# Designing a minibinder for TNF alpha-induced protein 8-like protein 2

The target is tumor necrosis factor alpha-induced protein 8-like protein 2, from Osteoglossocephalai.

Target sequence: MTEFLLVKLQYHCSESELKSSTGAIVATSGVRGYSDRRVPTEAQACCRLQRNSHRLKMETFSSKHMAMKAQKKILSHMANKSVMQMFIDDTSSEILDELYRVSKEHTGNRNEAQKVVKNMIKVAVKVGVLFRHERFSADELSLAHEFKKKFHHGAMTAISFQEVEFTFDKSIMIDNLVICRDILLQLVEKHLTPKSLDRIRHVFNHYADPDLLTNLYDHEGSLWPHLTKICGGLNKLIEEGKL

Starting binder: MSVRERVAERWGRDPELYEAALRFRRTGNKQEFLREFVESPFADSREDWRLFREFSKETLRERRRR

Folding the sequences together gives this model.
Amino acid sequence: MTEFLLVKLQYHCSESELKSSTGAIVATSGVRGYSDRRVPTEAQACCRLQRNSHRLKMETFSSKHMAMKAQKKILSHMANKSVMQMFIDDTSSEILDELYRVSKEHTGNRNEAQKVVKNMIKVAVKVGVLFRHERFSADELSLAHEFKKKFHHGAMTAISFQEVEFTFDKSIMIDNLVICRDILLQLVEKHLTPKSLDRIRHVFNHYADPDLLTNLYDHEGSLWPHLTKICGGLNKLIEEGKL
Amino acid sequence: MSVRERVAERWGRDPELYEAALRFRRTGNKQEFLREFVESPFADSREDWRLFREFSKETLRERRRR
Repeated sequence: MTEFLLVKLQYHCSESELKSSTGAIVATSGVRGYSDRRVPTEAQACCRLQRNSHRLKMETFSSKHMAMKAQKKILSHMANKSVMQMFIDDTSSEILDELYRVSKEHTGNRNEAQKVVKNMIKVAVKVGVLFRHERFSADELSLAHEFKKKFHHGAMTAISFQEVEFTFDKSIMIDNLVICRDILLQLVEKHLTPKSLDRIRHVFNHYADPDLLTNLYDHEGSLWPHLTKICGGLNKLIEEGKL
Repeated sequence: MSVRERVAERWGRDPELYEAALRFRRTGNKQEFLREFVESPFADSREDWRLFREFSKETLRERRRR
């Protein structure tokens, strides 16, 4: 069950972000009894959480807030289905937040970085809706399986390129992103609008950038800490069977 | 078991990958070897990525001694 939802949500990913939506659903479903001895555990924890929430509102990007807003808007335009909730788990939210920071630093443009992550989230929600309503043909489900396979390869490659520093090759990463983009476009071309197809191209083409990837894998570069967190999150999703 | 023996055992039935590994030992061309490995089914396996790392390090070390 959870693995099937993972497959659905992986279908709009760049090497790193589409797992967010799958992970969000899984984290929410697994947390029912978890609400939480931690939340009431200590006054200090409560105070810290309150301060962090204010900072996020005023100064920082939150992929969780963006996902909730995008999901609400997309679902509100759907006939007859009142609610389909997709929640970002903490690991997936952290990956998206780091992808935002990479894009912001690389472009020097906060609005562009927000747009890229917003487009990732919108695509994830729309593909998830198509899966829930069983809109994909048998041939399209085969494309979905191929996408999952290629994305898994890409995630393993990205992690391994960081662990084994002499192996980084930006053309291999770009080729994987392009393959994933093209499979995802083919998967949804009969179901989504041209605007949504442009969102897919925007996301994948943004990260399939040789200068971005070179700077990201520079061990002494300012993006390296972000890469470390992204790869750590991807590795965790793979080990949990979510990716 | 040596790294070479593990490579022969794990990858020996994939002629394109195994030949690429042997060419890498002769020439040092890691890009060709890396691309063949990434395109193989073995790139889905953490064990095979570890073997790729070990084989590559050993090969580069041995080539420097030449």

The structures and the effects of each sequence change are computed predictions, not measurements.

## 1. Variant F52->Y

Problem: If we introduce F52->Y into the parent sequence (the best design so far), should we expect the binder to improve?

Solution: No, expect no meaningful change. F52, in the binder's fourth helix, only grazes target T167, whereas tyrosine packs against it. Elsewhere, binder R46 loses its packing on target M156, and binder L60 leaves target F166. The gain and losses may cancel, and the replacement is not kept.

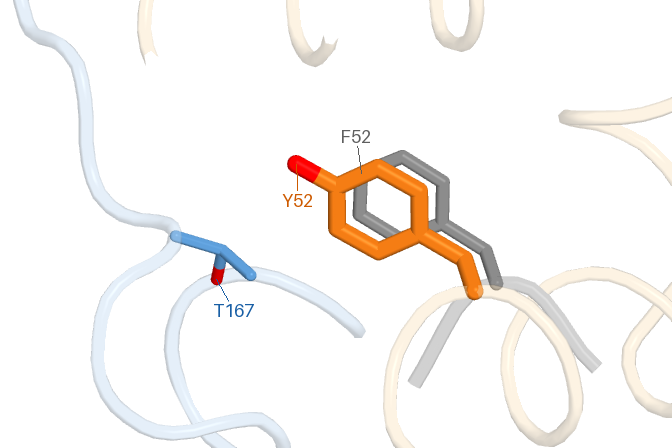
F52->Y beside target T167, with the old side chain in gray, the new one in orange and target residues in blue. Only one of the repeated predictions is pictured each time, with dashes for its possible hydrogen bonds; some don't hold up in repeat predictions, and the text doesn't count them.

## 2. Variant R46->Y

Problem: If we swap in R46->Y, is the binder predicted to hold onto the target any differently?

Solution: Yes, it is predicted to lose hold. R46, in the binder's fourth helix, packs against target M156 and hydrogen-bonds to target N235. With tyrosine, no reliable pose emerges. A rigid ring probably cannot reproduce arginine's flexible reach and charged tip, so R46 stays.

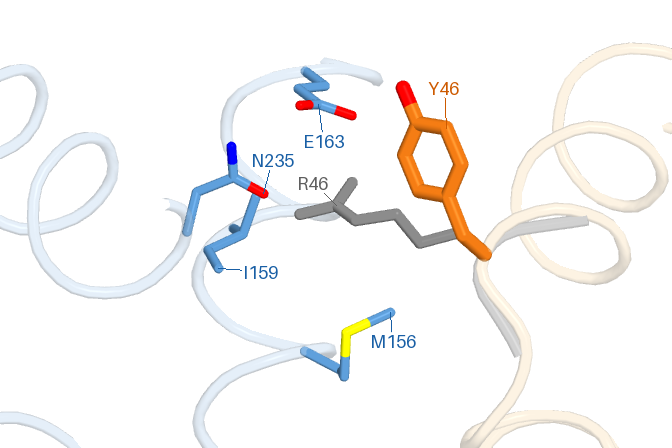
R46->Y laid onto the earlier design's pose, with target M156, I159, E163 and N235.

## 3. Variant S56->I

Problem: If S56->I were the only difference from the parent sequence, would predicted binding remain the same?

Solution: Yes, it would stay about the same. S56, in the binder's fourth helix, rests against F166 in a target loop. The larger, nonpolar isoleucine packs against neighboring T167 instead. Trading one partner for another appears to bring no net benefit, and the parent sequence stands.

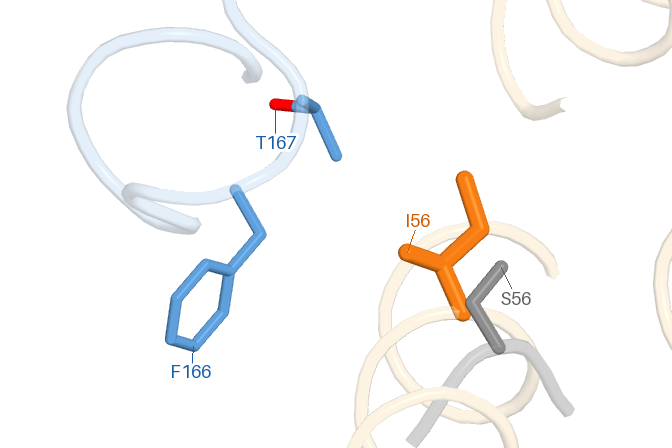
S56->I with target F166 and T167.

## 4. Variant Q31->S

Problem: Is tighter or looser binding predicted after Q31->S?

Solution: Neither, really. Q31, in the binder's third helix, only brushes target D169, and the shorter serine does likewise. Neither polar side chain seems to contribute much to the interface. The replacement is not carried forward.

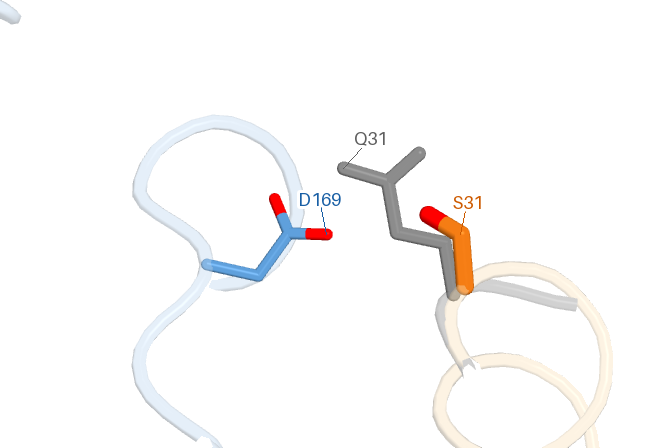
Q31->S near target D169.

## 5. Variant S56->T

Problem: Should we expect the binder to improve if we introduce S56->T?

Solution: Yes, an improvement is expected. Threonine keeps serine's hydroxyl, adds a methyl group and still packs against target F166. Elsewhere, binder R46 gains a salt bridge to target E163, binder D44 packs against target H152, and binder W49 trades target T157 for F161. Binder L60 loses its contact with F166.

Unlike isoleucine, threonine stays on F166, and its small addition may help the fourth helix settle more favorably. This variant becomes the parent sequence.

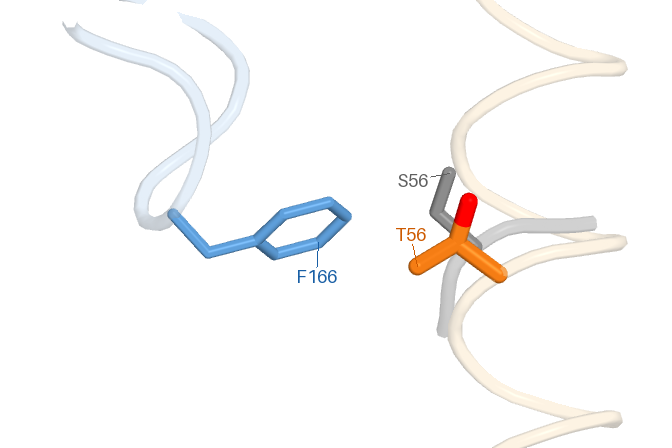
S56->T beside target F166.

## 6. Variant R35->E

Problem: Does swapping in R35->E change the binder's predicted hold on the target?

Solution: Yes, the predicted hold is far weaker. R35, in the binder's third helix, forms a salt bridge with D175 on a target helix. With glutamate, the binder cannot be placed with confidence. Reversing the charge removes that attraction and probably adds repulsion from D175. R35 stays.

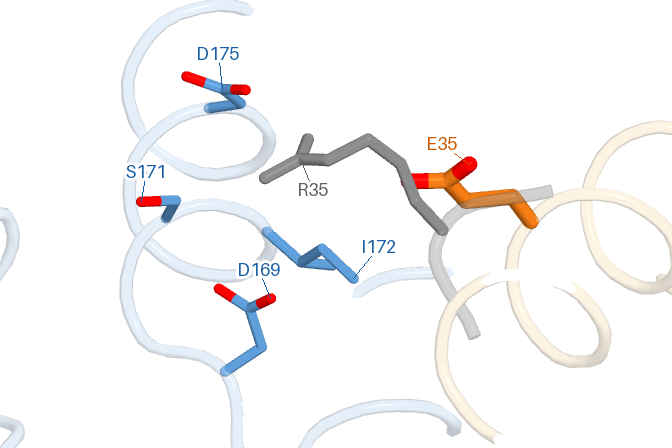
R35->E with target D169, S171, I172 and D175.

## 7. Variant T56->W

Problem: With T56->W as the only difference from the parent sequence, would predicted binding remain the same?

Solution: No, it would decrease. Where threonine packs against target F166, tryptophan lies against target V164 and T167 and hydrogen-bonds to the backbone of target E165. Binder W49 gains packing on target M156 and T157, and binder R53 takes over from R46 in the salt bridge to target E163.

Meanwhile, binder L34 and V38 lose their packing on target T167 and I172, respectively. The bulky ring may win local contacts at the expense of the third helix's fit. T56 stays.

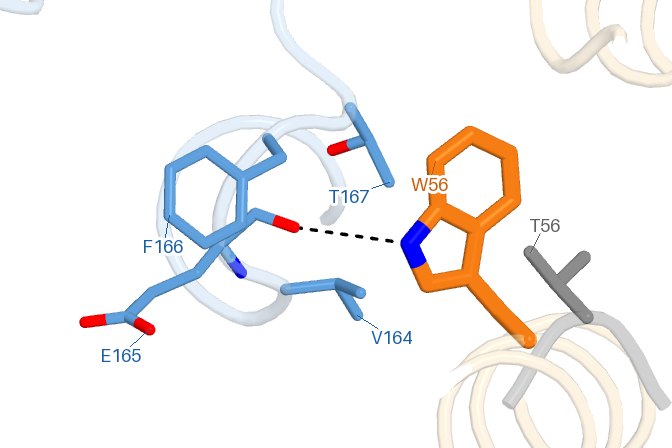
T56->W with target V164, E165, F166 and T167.

## 8. Variant A43->E

Problem: After A43->E, should we expect tighter or looser binding?

Solution: Much looser binding is expected. A43 sits in the loop between the binder's third and fourth helices, just grazing target H153 and M156. The glutamate variant has no dependable pose. There may be too little room for a long, charged side chain, or it may disturb the loop's shape. The replacement is dropped.

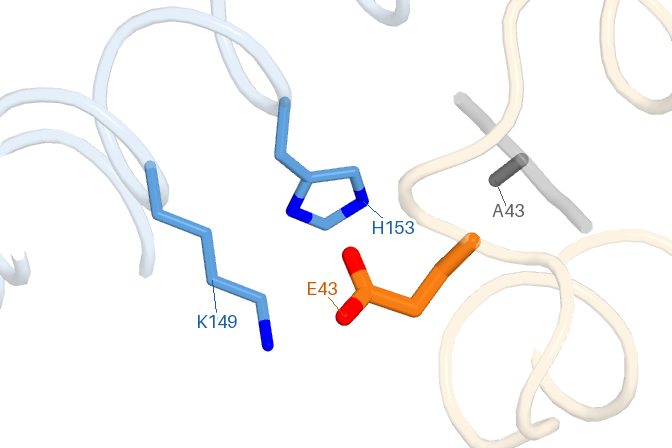
A43->E with target K149 and H153.

## 9. Variant Q31->S

Problem: If we introduce Q31->S now that the parent sequence carries T56, should we expect an improvement?

Solution: No, expect essentially no change. Binder Q31 still only brushes target D169, and serine now has no consistent contact with the target. Getting the same outcome in both backgrounds suggests that this position is peripheral. Q31 stays.

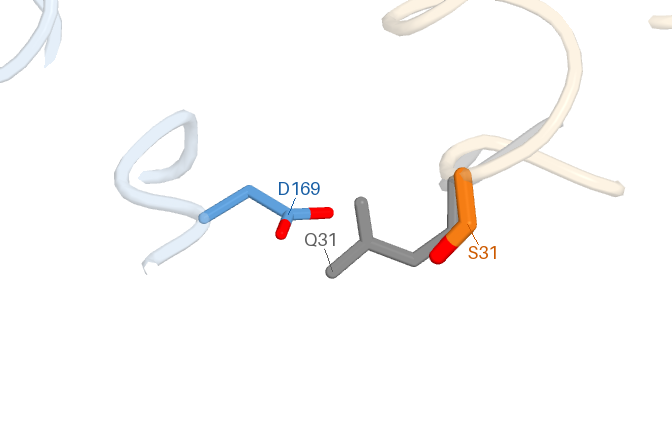
Q31->S alongside target D169.

## 10. Variant V38->Q

Problem: If we swap in V38->Q, is the binder expected to hold on any differently?

Solution: Yes, it is expected to lose much of its hold. V38, in the binder's third helix, packs against target I172, while its backbone hydrogen-bonds to target H153. Glutamine leaves the pose uncertain. A compact, nonpolar side chain probably suits I172 better than a longer amide, which is costly to bury without hydrogen-bond partners. V38 stays.

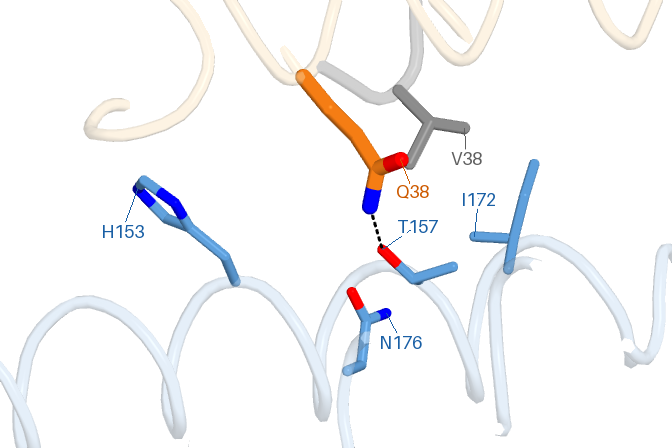
V38->Q with target H153, T157, I172 and N176.

## 11. Variant F52->E

Problem: If F52->E were the only change to the parent sequence, would predicted binding remain the same?

Solution: No, it would fall sharply. Binder F52 only lightly touches target F166 and T167. Glutamate hydrogen-bonds to target S160, and the binder shifts. Binder K30 moves from target F166 to T167, and binder V38 and A43 pack against target H153. Binder L34 loses target T167, and V38 loses target I172.

Since tyrosine is tolerated here, an aromatic ring may support the binder's fold or seating more than its light contacts suggest. F52 stays.

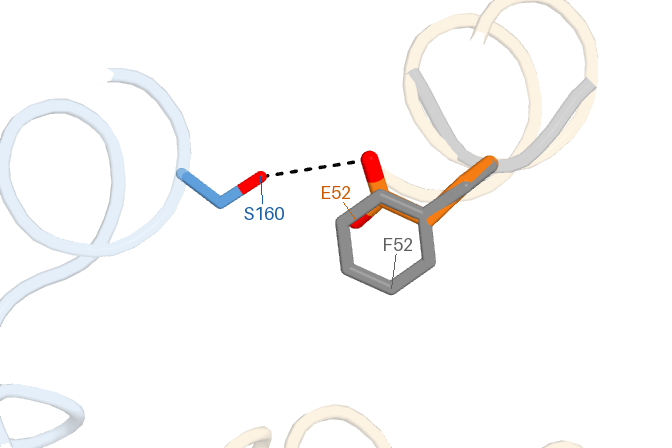
F52->E with target S160, the old binder laid onto the new pose.

## 12. Variant R46->A

Problem: Does R46->A give tighter or looser predicted binding?

Solution: Far looser, by prediction. Binder R46 forms a salt bridge with target E163 and a hydrogen bond with target N235, while alanine merely grazes target M156. The pose shifts. Binder K30 gains packing on target T167 and a hydrogen bond to the backbone of F166, and the backbone of binder A43 bonds to target H153. Binder L34, V38 and D44 lose their packing on target T167, I172 and H152, respectively.

Together with the tyrosine variant, this suggests that arginine's long polar reach anchors the binder. R46 stays.

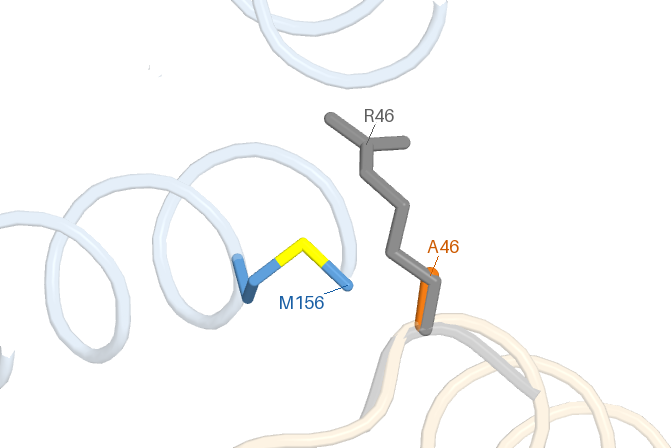
R46->A with target M156, the old binder laid onto the new pose.

## 13. Variant R35->Q

Problem: If we introduce R35->Q, should we expect a better binder?

Solution: No, expect a decline. Binder R35's salt bridge to target D175 disappears, and glutamine makes only glancing contact with target I172. The setback is smaller than with glutamate, which fits the idea that losing the positive charge is costly and reversing it costlier still. R35 stays.

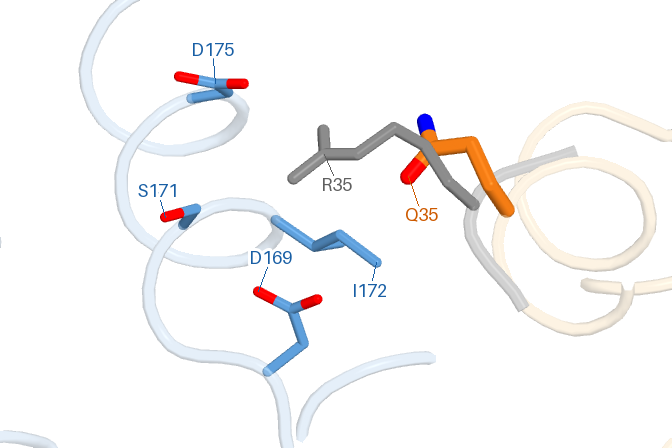
R35->Q with target D169, S171, I172 and D175.

## 14. Variant K57->N

Problem: If we swap in K57->N, does the predicted hold on the target change?

Solution: Not really; it is about the same as before. K57, in the binder's fourth helix, forms a salt bridge with target E165 and packs against target F166. Asparagine only skims F166. Binder D44 and R53 also lose their packing on target H152 and F166, respectively.

The contacts do not explain why these losses cost so little, though a salt bridge exposed to water can be worth little. The parent sequence keeps K57.

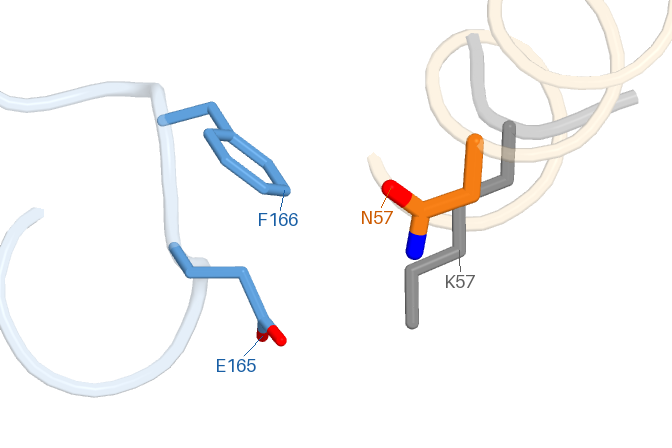
K57->N with target E165 and F166.

## 15. Variant R35->G

Problem: Would predicted binding remain the same if R35->G were the only difference from the parent sequence?

Solution: No, it would drop steeply. Glycine has no side chain to pair with target D175, and no trustworthy pose is found. It also tends to destabilize helices, which may explain why it fares worse than glutamine in the binder's third helix. R35 stays.

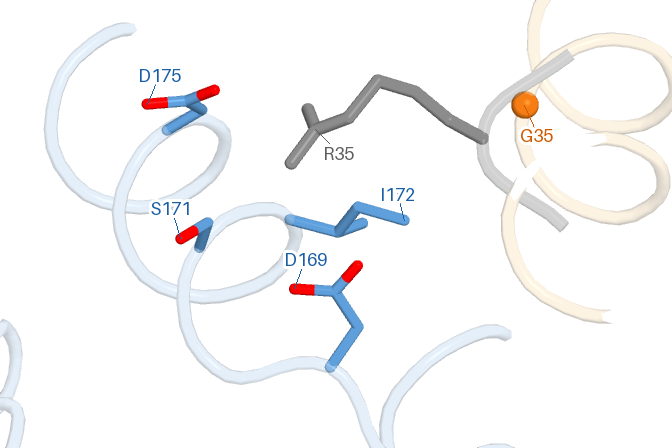
R35->G with target D169, S171, I172 and D175.

## 16. Variant A43->G

Problem: Is binding predicted to be tighter or looser after A43->G?

Solution: Much tighter, by prediction. Binder A43 grazes target H153 and M156, glycine grazes only M156, and binder D44 loses its packing on target H152. These contacts do not account for the gain. Glycine may relieve crowding or let the loop adopt a backbone shape that other residues resist, and either would fit the poor result with glutamate. This variant becomes the parent sequence.

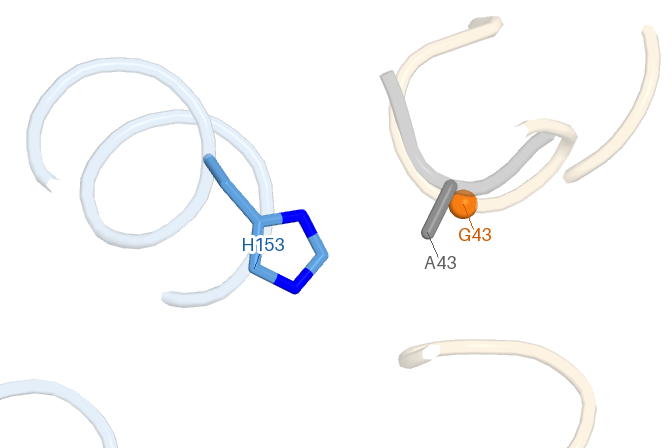
A43->G near target H153.

## What this target wants from a binder

The best design overall carries S56->T and A43->G. It is predicted to bind far better than the starting binder, with a confidently modelled interface.

Final binder: MSVRERVAERWGRDPELYEAALRFRRTGNKQEFLREFVESPFGDSREDWRLFREFTKETLRERRRR

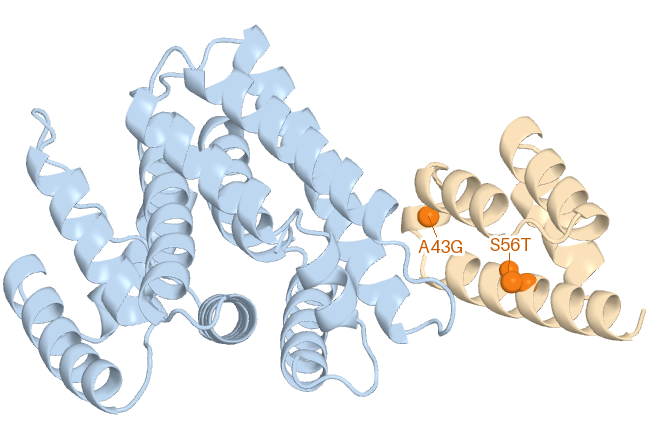
The final complex, with the target in pale blue, the binder in pale orange and the side chains that differ from the start as orange spheres.

On the binder's third helix, the predictions favor positively charged R35, which pairs with target D175, hydrogen-bonds to S171 and packs against I172. They also favor compact, nonpolar V38 against target I172. Binder L34 adds packing on target F161, T167 and I172, though it is untested.

On the fourth helix, they favor R46 reaching to target N235, an aromatic ring at 52 by target T167, and threonine at 56 against target F166. Binder W49, also untested, lies across target S160, F161, V164 and T167, while binder K30, R53 and K57 gather around target F166. In the connecting loop, glycine is favored at 43, next to D44, which hydrogen-bonds to target H153. Binder positions 31 and 57 tolerate the smaller polar residues tried.

The predictions argue against replacing either arginine at binder positions 35 and 46, and against glutamate at 43 or 52, glutamine at 38 and tryptophan at 56. They favor small adjustments that preserve the third helix's nonpolar packing over new contacts that come at its expense.